A site that combines acidic side chains, exposed backbone and a patch of leucines poses a mixed chemical problem. A binder has to replace the water around the polar groups while fitting closely against the greasy ones. Here the site belongs to a DUF1902 domain-containing protein from Brevundimonas, and the binder is a 124-residue nanobody.

Target sequence: MARYTVTAVWDAEAGVYWSQSNIVGLNVEAETLGEFVDLVETLAPSLMRDNDQQPGPITITGETAMKAAS

Starting nanobody: QVQLVESGGGMVQPGGSLRLSCAASGFTIEYYAMAWVRRAPGKGPEWVSTITALNGRTYYADSVKGRFTISRDNAKNTLYLQMNSLKPEDTALYYCARGTGLGRGYDIGGFDYWGQGTQVTVSS

Here is the predicted structure of the unmutated complex.
Amino acid sequence: MARYTVTAVWDAEAGVYWSQSNIVGLNVEAETLGEFVDLVETLAPSLMRDNDQQPGPITITGETAMKAAS
Amino acid sequence: QVQLVESGGGMVQPGGSLRLSCAASGFTIEYYAMAWVRRAPGKGPEWVSTITALNGRTYYADSVKGRFTISRDNAKNTLYLQMNSLKPEDTALYYCARGTGLGRGYDIGGFDYWGQGTQVTVSS
Repeated sequence: MARYTVTAVWDAEAGVYWSQSNIVGLNVEAETLGEFVDLVETLAPSLMRDNDQQPGPITITGETAMKAAS
Repeated sequence: QVQLVESGGGMVQPGGSLRLSCAASGFTIEYYAMAWVRRAPGKGPEWVSTITALNGRTYYADSVKGRFTISRDNAKNTLYLQMNSLKPEDTALYYCARGTGLGRGYDIGGFDYWGQGTQVTVSS
């Protein structure tokens, strides 16, 4: 079974999350984690198909902007 | 099959404007980060600008900020670069490139498909 990860990396200077992933072609940026997840879910099936990756579960990880208080 | 074809290059005097186009086929440009990269005579590739997948965030190299505008027309599957206030140092072969997802949108190694390039020459 194919497994995919997408890491939402926070860029404090630009104020966005940017993506690191083993889904080929997945290159998204978003100001919120909610938008980030929405972009990933929208794009991943088409990108996997385009690049001959077997469909499989996607784990999305990242830190929120609110975590700055911990 | 993925194909990128650039056009719109030419000769222009300093201070002039050009609009480059990149027609894409074999994939939907809206779903990928797309970039312009240029190569001046005798130099390595230099990232110019990127537009991100779907939400279309735009980024520019410092050398072109305020003068160049990247855009796309999703209905025509075409990427554009509007170049204003052109300088002799903008003289280069301009390439359209598709992002791989392996690097952020200004990393030269982060692109998997490239066009043949369109020549821009800025001289008096």

Every structure and binding outcome here is a computer prediction, and none has been measured. Numbering runs sequentially along each chain and follows no antibody scheme. Each step mutates the parent, the best design so far, and is compared with it.

## Step 1: R104Y

Should R104Y go into the affinity-maturation round?

Prediction: No; it seems to undermine binding severely. In the parent, R104 in CDR3, the third binding loop, forms salt bridges with target D11 and E29 and rests against target W18. Tyrosine offers a ring but no positive charge, which may be why the variant has no reliable modelled pose. The parent stays.

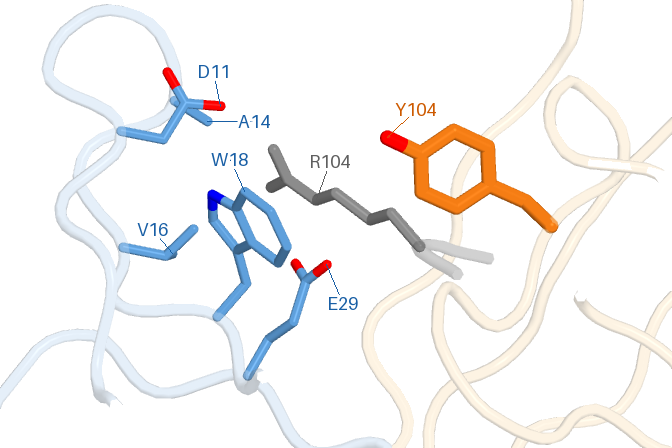
R104Y laid onto the parent's pose, with the old side chain gray, the new one orange, and target residues including D11, W18 and E29 blue. These views use one predicted model apiece and draw its polar contacts as dashes; a bond that most other predictions lack is treated as absent in the text.

## Step 2: L54E

Would L54E likely compromise the binder's hold on the target?

Prediction: Yes, the hold would likely weaken. L54 in CDR2 nestles against L39, T42 and L43 of the target's helical surface, whereas glutamate keeps only L39. A carboxylate is costly to pull out of water, and this largely nonpolar patch probably offers little in return. Leucine stays.

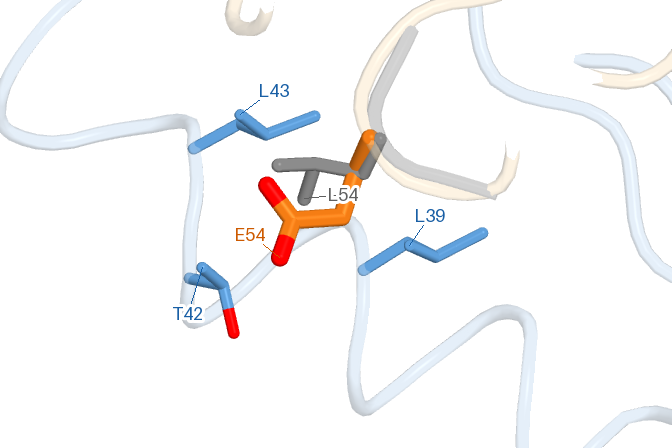
L54E beside target L39, T42 and L43.

## Step 3: Y32N, R104K and G105N

If Y32N, R104K and G105N were made together, would binding suffer?

Prediction: Yes, binding would suffer. In CDR1, Y32 lies against target G25 and L47 and hydrogen-bonds to target D50; asparagine only grazes the first two. In CDR3, K104 keeps target D11 and W18 but loses the salt bridge to target E29.

There are gains too, including hydrogen bonds from binder N105 to target N27 and E29, and a salt bridge from binder R57 to that same glutamate. They apparently fall short of compensating, though no single mutation can be blamed. All three are dropped.

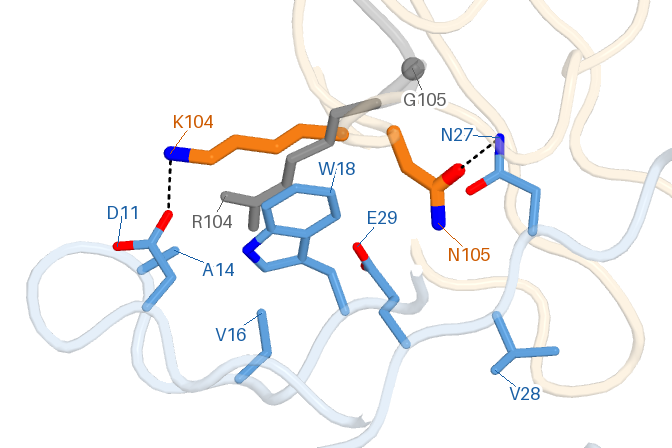
R104K and G105N near target D11, W18, N27 and E29.

## Step 4: Y32S

Might the Y32S variant be expected to bind more poorly?

Prediction: Yes, poorer binding is expected. Serine retains a hydroxyl but lacks the ring that carries it out to target D50. That hydrogen bond goes, as does the packing against target G25, and target L47 is hardly reached. New contacts from binder A53 to target L43 and from binder G101 to target N27 seem too little to make up for it. Tyrosine stays.

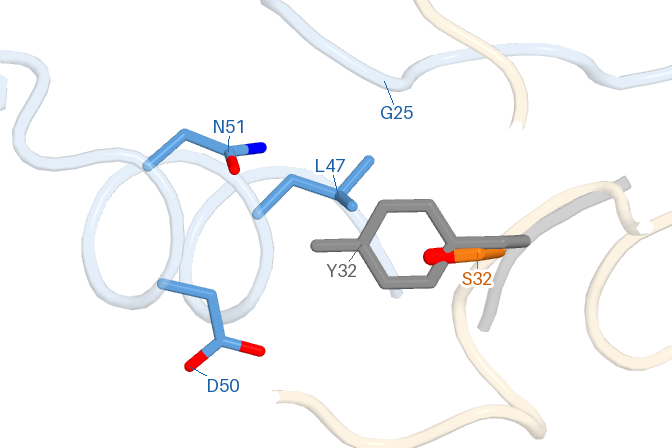
Y32S with target G25, L47, D50 and N51.

## Step 5: N55R

Does N55R belong in the affinity-maturation round?

Prediction: No; it seems to weaken binding greatly. N55 in CDR2 hydrogen-bonds to target E35 and to the backbone of target E29. Arginine makes a salt bridge with E35 and leans on target L39, but gives up the backbone bond, while binder T52 and R57 lose their packing against target E29. The long side chain probably disturbs the loop's fit despite its suitable charge. Asparagine stays.

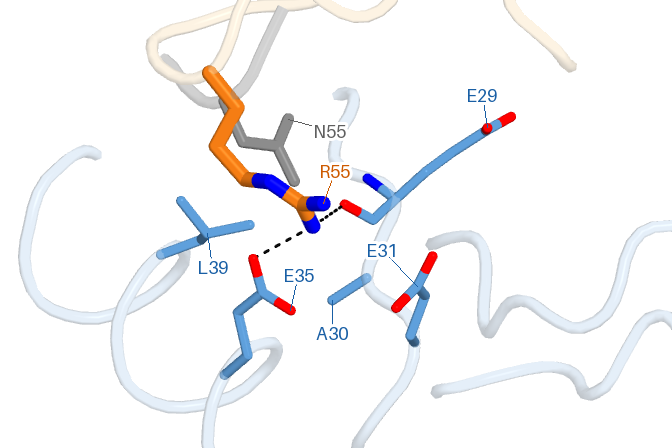
N55R among target E29, E31, E35 and L39.

## Step 6: Y31H

Would Y31H be likely to loosen the binder's hold?

Prediction: Unlikely; the hold probably stays about the same. Y31 in CDR1 sits against target L43 and S46. Histidine keeps the L43 contact alone, which suggests that a smaller ring can do much of the job. With no clear gain, the parent is unchanged.

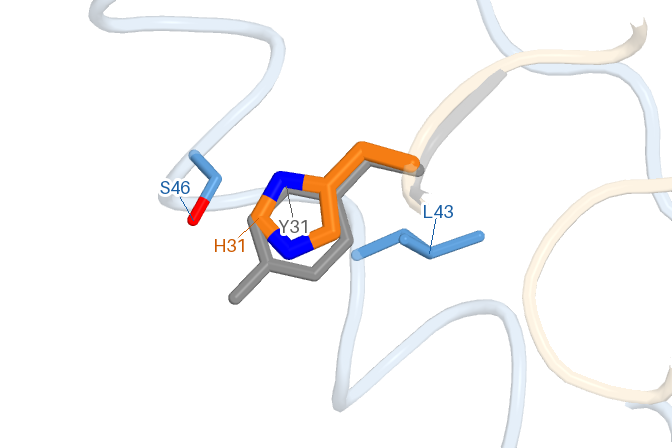
Y31H next to target L43 and S46.

## Step 7: Y31F, G101Y and R104Y

If Y31F, G101Y and R104Y were combined, would binding suffer?

Prediction: Yes, and badly. No dependable pose emerges, so only the parent's contacts can guide us. Y31F removes a hydroxyl near target L43 and S46, and G101Y adds a large ring where CDR3 skims target S21, G25, L26 and N27. R104Y, already very damaging alone, could be enough to account for the result. None is kept.

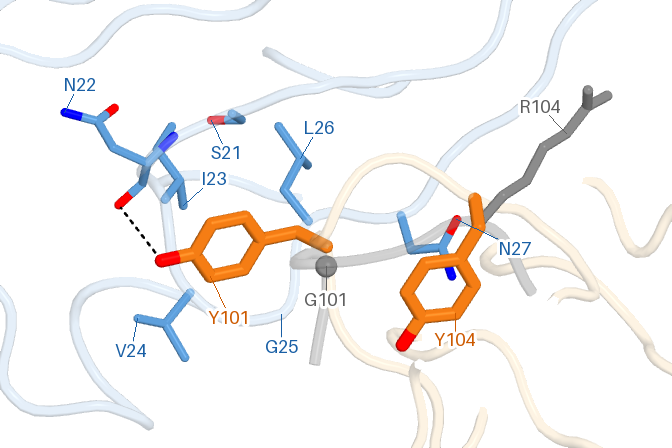
G101Y and R104Y, with the target stretch from S21 to N27.

## Step 8: A33L

Might the A33L variant bind the target more poorly?

Prediction: No; it should bind better. Position 33 in CDR1 rests on target N27 both before and after the mutation, and the backbone of binder G101 now gains a hydrogen bond to that asparagine. The larger leucine may fill spare room and steady this arrangement. The new bond is no guarantee by itself, since it also appears with Y32S. A33L joins the parent.

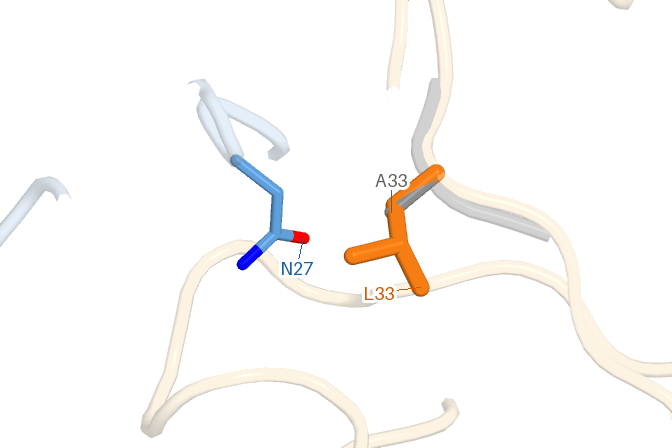
A33L against target N27.

## Step 9: T100S

Should T100S be taken into affinity maturation?

Prediction: Yes; it seems to boost binding. Threonine and serine at this CDR3 position make the same backbone-to-backbone hydrogen bond with target G25, so the contacts do not explain the gain. One possibility is that losing threonine's branching methyl group lets the loop settle more comfortably. The parent now carries A33L and T100S.

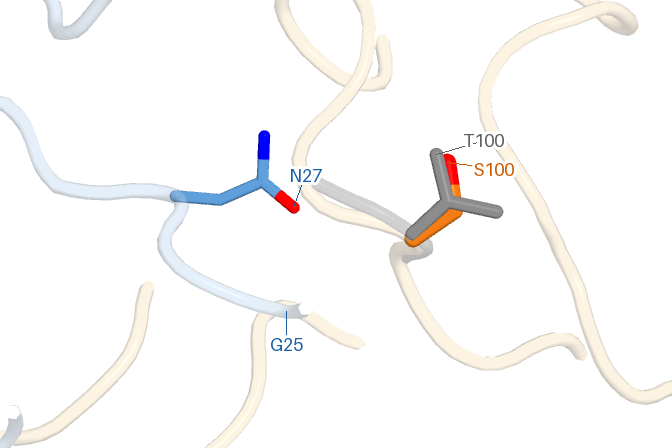
T100S beside target G25 and N27.

## Step 10: L102Q

Would L102Q likely compromise the hold on the target?

Prediction: Unlikely; the hold probably changes little. L102 in CDR3 only brushes target N27, and glutamine makes similarly faint contact with target S21 and N27. Neither side chain is much engaged, which may be why greasy and polar serve about equally well. The parent keeps leucine.

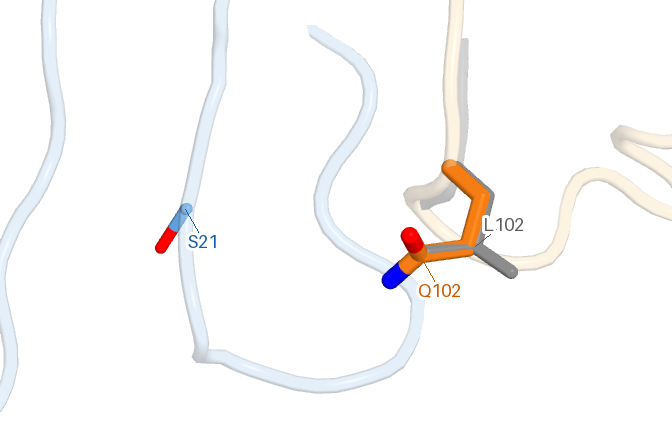
L102Q near target S21.

## Step 11: S100N, G101P and R104K

Would binding suffer if S100N, G101P and R104K were made together?

Prediction: Yes, it would suffer greatly. Binder position 100 trades its backbone bond with target G25 for one with target N27. Proline at 101, which has no backbone NH, loses its bond to N27 and engages target S21 instead. K104 again misses target E29, and binder Y32 loses its bond to target D50. A reshaped CDR3 and a shorter cation may both contribute, but their effects cannot be separated. The parent stands.

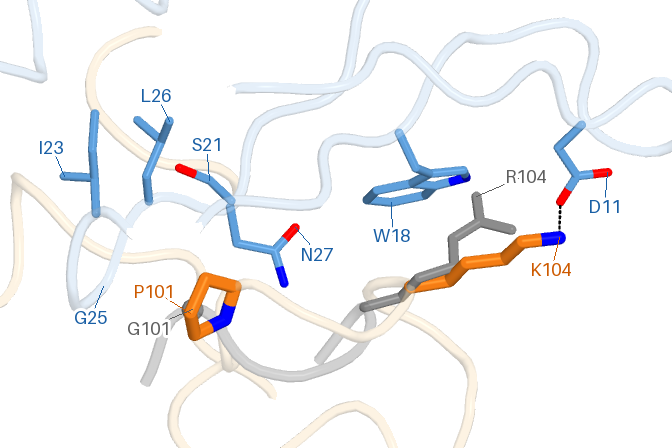
R104K and G101P with target D11, W18, S21, G25 and N27.

## Step 12: Y32T

Is the Y32T variant expected to bind more poorly?

Prediction: Yes, far poorer binding is expected. In this parent, Y32 covers target G25 and L47 and hydrogen-bonds to target N51 as well as D50. Threonine makes no lasting contact with the target. As with serine, a hydroxyl on a short side chain seems unable to span the gap. Tyrosine stays.

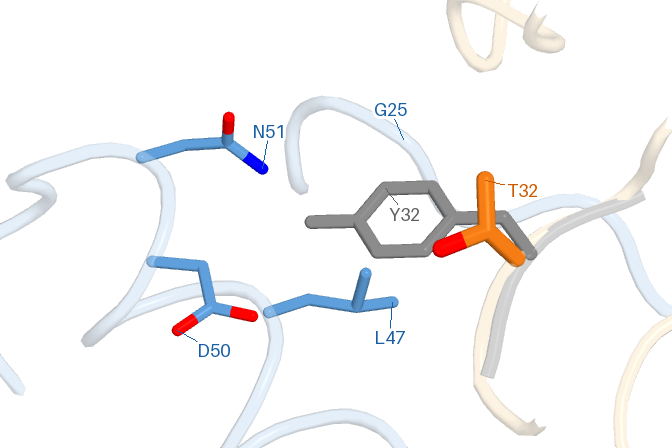
Y32T with target G25, L47, D50 and N51.

## Step 13: Y32N

Should Y32N, on its own, go into the affinity-maturation round?

Prediction: No; it seems to undermine binding sharply. Asparagine scarcely reaches target G25 and L47 and loses the bonds to target D50 and N51. Binder R98 picks up a hydrogen bond to N51, while binder N55 slips off target L39. Small polar residues apparently cannot replace tyrosine's combination of reach and flat surface, and the mutation is dropped.

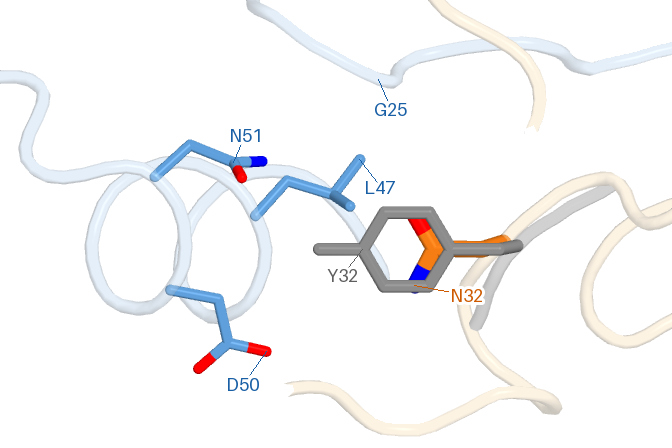
Y32N near target G25, L47, D50 and N51.

## Step 14: Y31F, Y32D and G103Y

Would Y31F, Y32D and G103Y together compromise the binder's hold?

Prediction: Yes, most likely severely. The variant cannot be placed on the target with confidence, so any explanation is tentative. Y32D swaps the ring for a negative charge near target D50. G103Y adds bulk where the CDR3 backbone hydrogen-bonds to target N27, and Y31F trims the side chain lying on target L43 and S46. The first two look more disruptive, but none is tested alone. The parent stays.

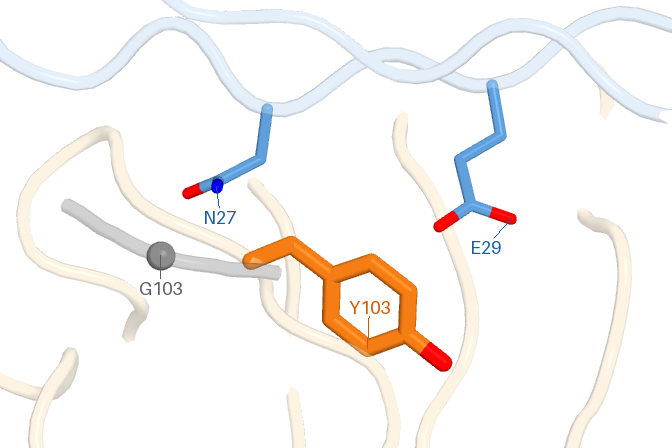
G103Y laid onto the parent's pose, beside target N27 and E29.

## Step 15: E30D, Y31H and L102Q

If E30D, Y31H and L102Q were made, would binding suffer?

Prediction: No, binding would actually improve. In CDR1, H31 keeps the packing against target L43 and now hydrogen-bonds to target S46. Binder position 30 has no stable target contact as either acid, Q102 only grazes target N27, and binder N55 loses contact with target L39.

Y31H and L102Q each look neutral alone, the former in an earlier parent, and E30D has no separate test. The new bond may help, but the credit belongs to the combination. All three join the parent.

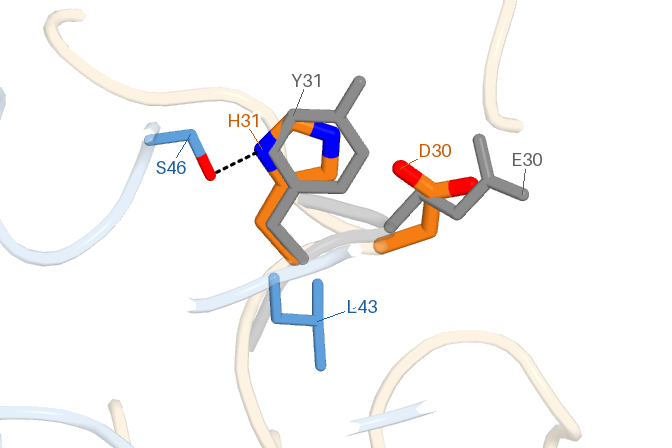
Y31H and E30D with target L43 and S46.

## Step 16: S100N

Might S100N alone be expected to give poorer binding?

Prediction: No; binding should be similar. Asparagine preserves the main-chain hydrogen bond to target G25, which does not directly involve the side chain. This hints that S100N is not the main trouble in step 11, although the parents differ. Serine stays.

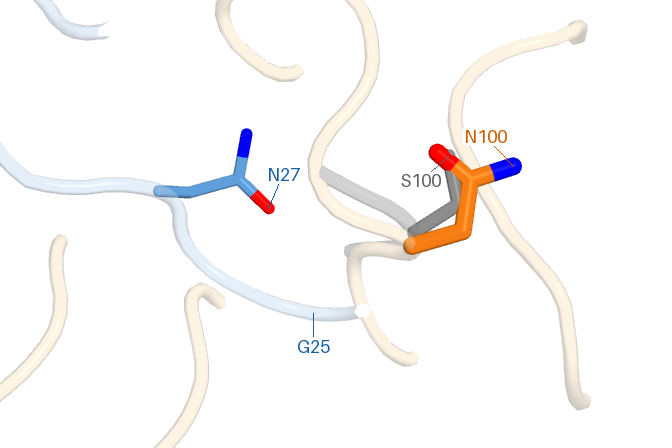
S100N beside target G25 and N27.

## Step 17: I108V

Should I108V go into the affinity-maturation round?

Prediction: Optional; binding seems unaffected. Neither isoleucine nor valine at this CDR3 position makes persistent contact with the target. Shortening a nonpolar side chain by one carbon away from the interface probably disturbs little. The parent keeps isoleucine.

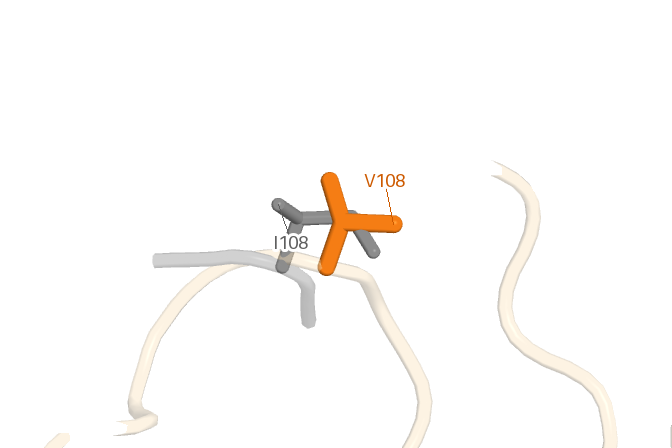
I108V, with no target residue close enough to be drawn.

## Step 18: R98T

Is R98T likely to compromise the binder's hold?

Prediction: Yes, it would likely weaken. R98, at the base of CDR3, has only glancing contact with target N51, and threonine has no steady contact at all. Elsewhere, binder R104 loses its packing against target D11, although binder N55 regains target L39 and binder Q102 bonds to the backbone of target S21. These mixed changes give no clear explanation; arginine may support the loop's shape or complement the acidic target. It stays.

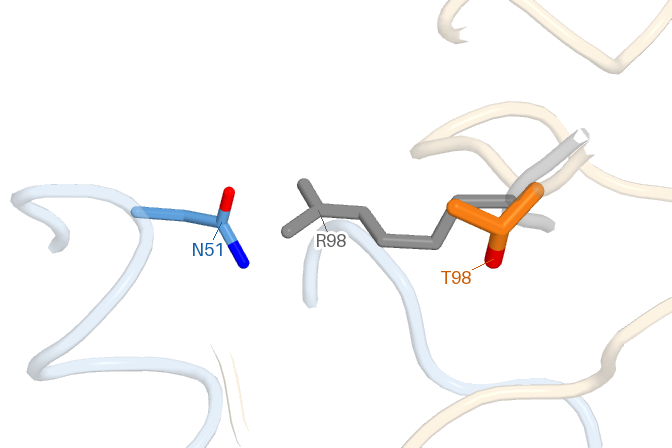
R98T near target N51.

## Step 19: R104S

If R104S were made, would binding to the target suffer?

Prediction: Yes, it would suffer heavily. Serine loses the salt bridges to target D11 and E29 along with the packing against target W18. Binder T52 and R57 gain contacts with target E29, but these apparently cannot replace a long, charged side chain spanning both acids. Arginine stays.

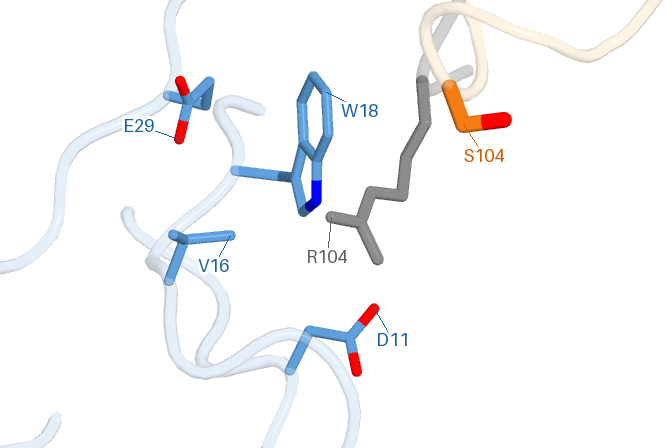
R104S with target D11, V16, W18 and E29.

## What this target wants

The best design is the one from step 15, carrying E30D, Y31H, A33L, T100S and L102Q. It is predicted to bind far better than the starting nanobody, with a confidently modelled interface.

Final sequence: QVQLVESGGGMVQPGGSLRLSCAASGFTIDHYLMAWVRRAPGKGPEWVSTITALNGRTYYADSVKGRFTISRDNAKNTLYLQMNSLKPEDTALYYCARGSGQGRGYDIGGFDYWGQGTQVTVSS

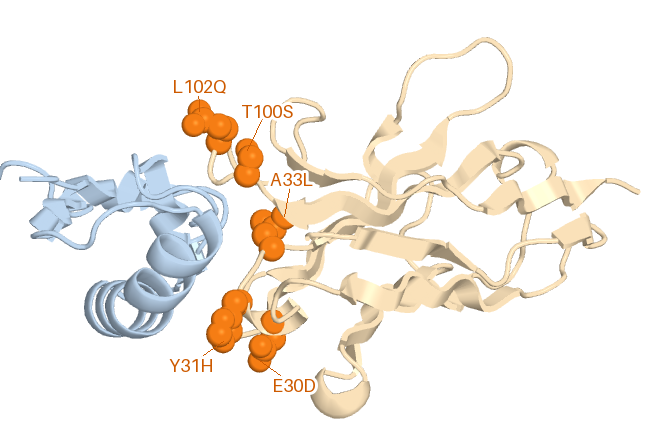
The final complex, with the target pale blue, the binder pale orange and the side chains that differ from the start as orange spheres.

The predictions most consistently favor arginine at binder position 104 and tyrosine at 32. Arginine links target D11 and E29 while lying against W18; lysine, tried only in combinations, misses E29. Tyrosine covers target G25 and L47 and reaches D50 and N51. In CDR2, the predictions favor nonpolar leucine at 54 against the target's leucine patch, and compact, hydrogen-bonding asparagine at 55. Binder R57 and Y59 add contacts around target E29 and E31, though neither is varied.

Around target G25 and N27, the modelled interface relies largely on the binder's backbone. The favored arrangement has leucine at 33, serine or asparagine at 100, and glycines at 101 and 103, with the caveat that those glycines are replaced only alongside other mutations. Histidine at 31 is favored together with D30 and Q102. Taken singly, positions 102 and 108 tolerate the swaps tried.

The predictions argue against small polar residues at 32, uncharged replacements at 104, an acid at 54 and arginine at 55, even though that arginine gains a salt bridge. They also favor keeping binder R98, which seems to matter more than its faint contact with the target would suggest.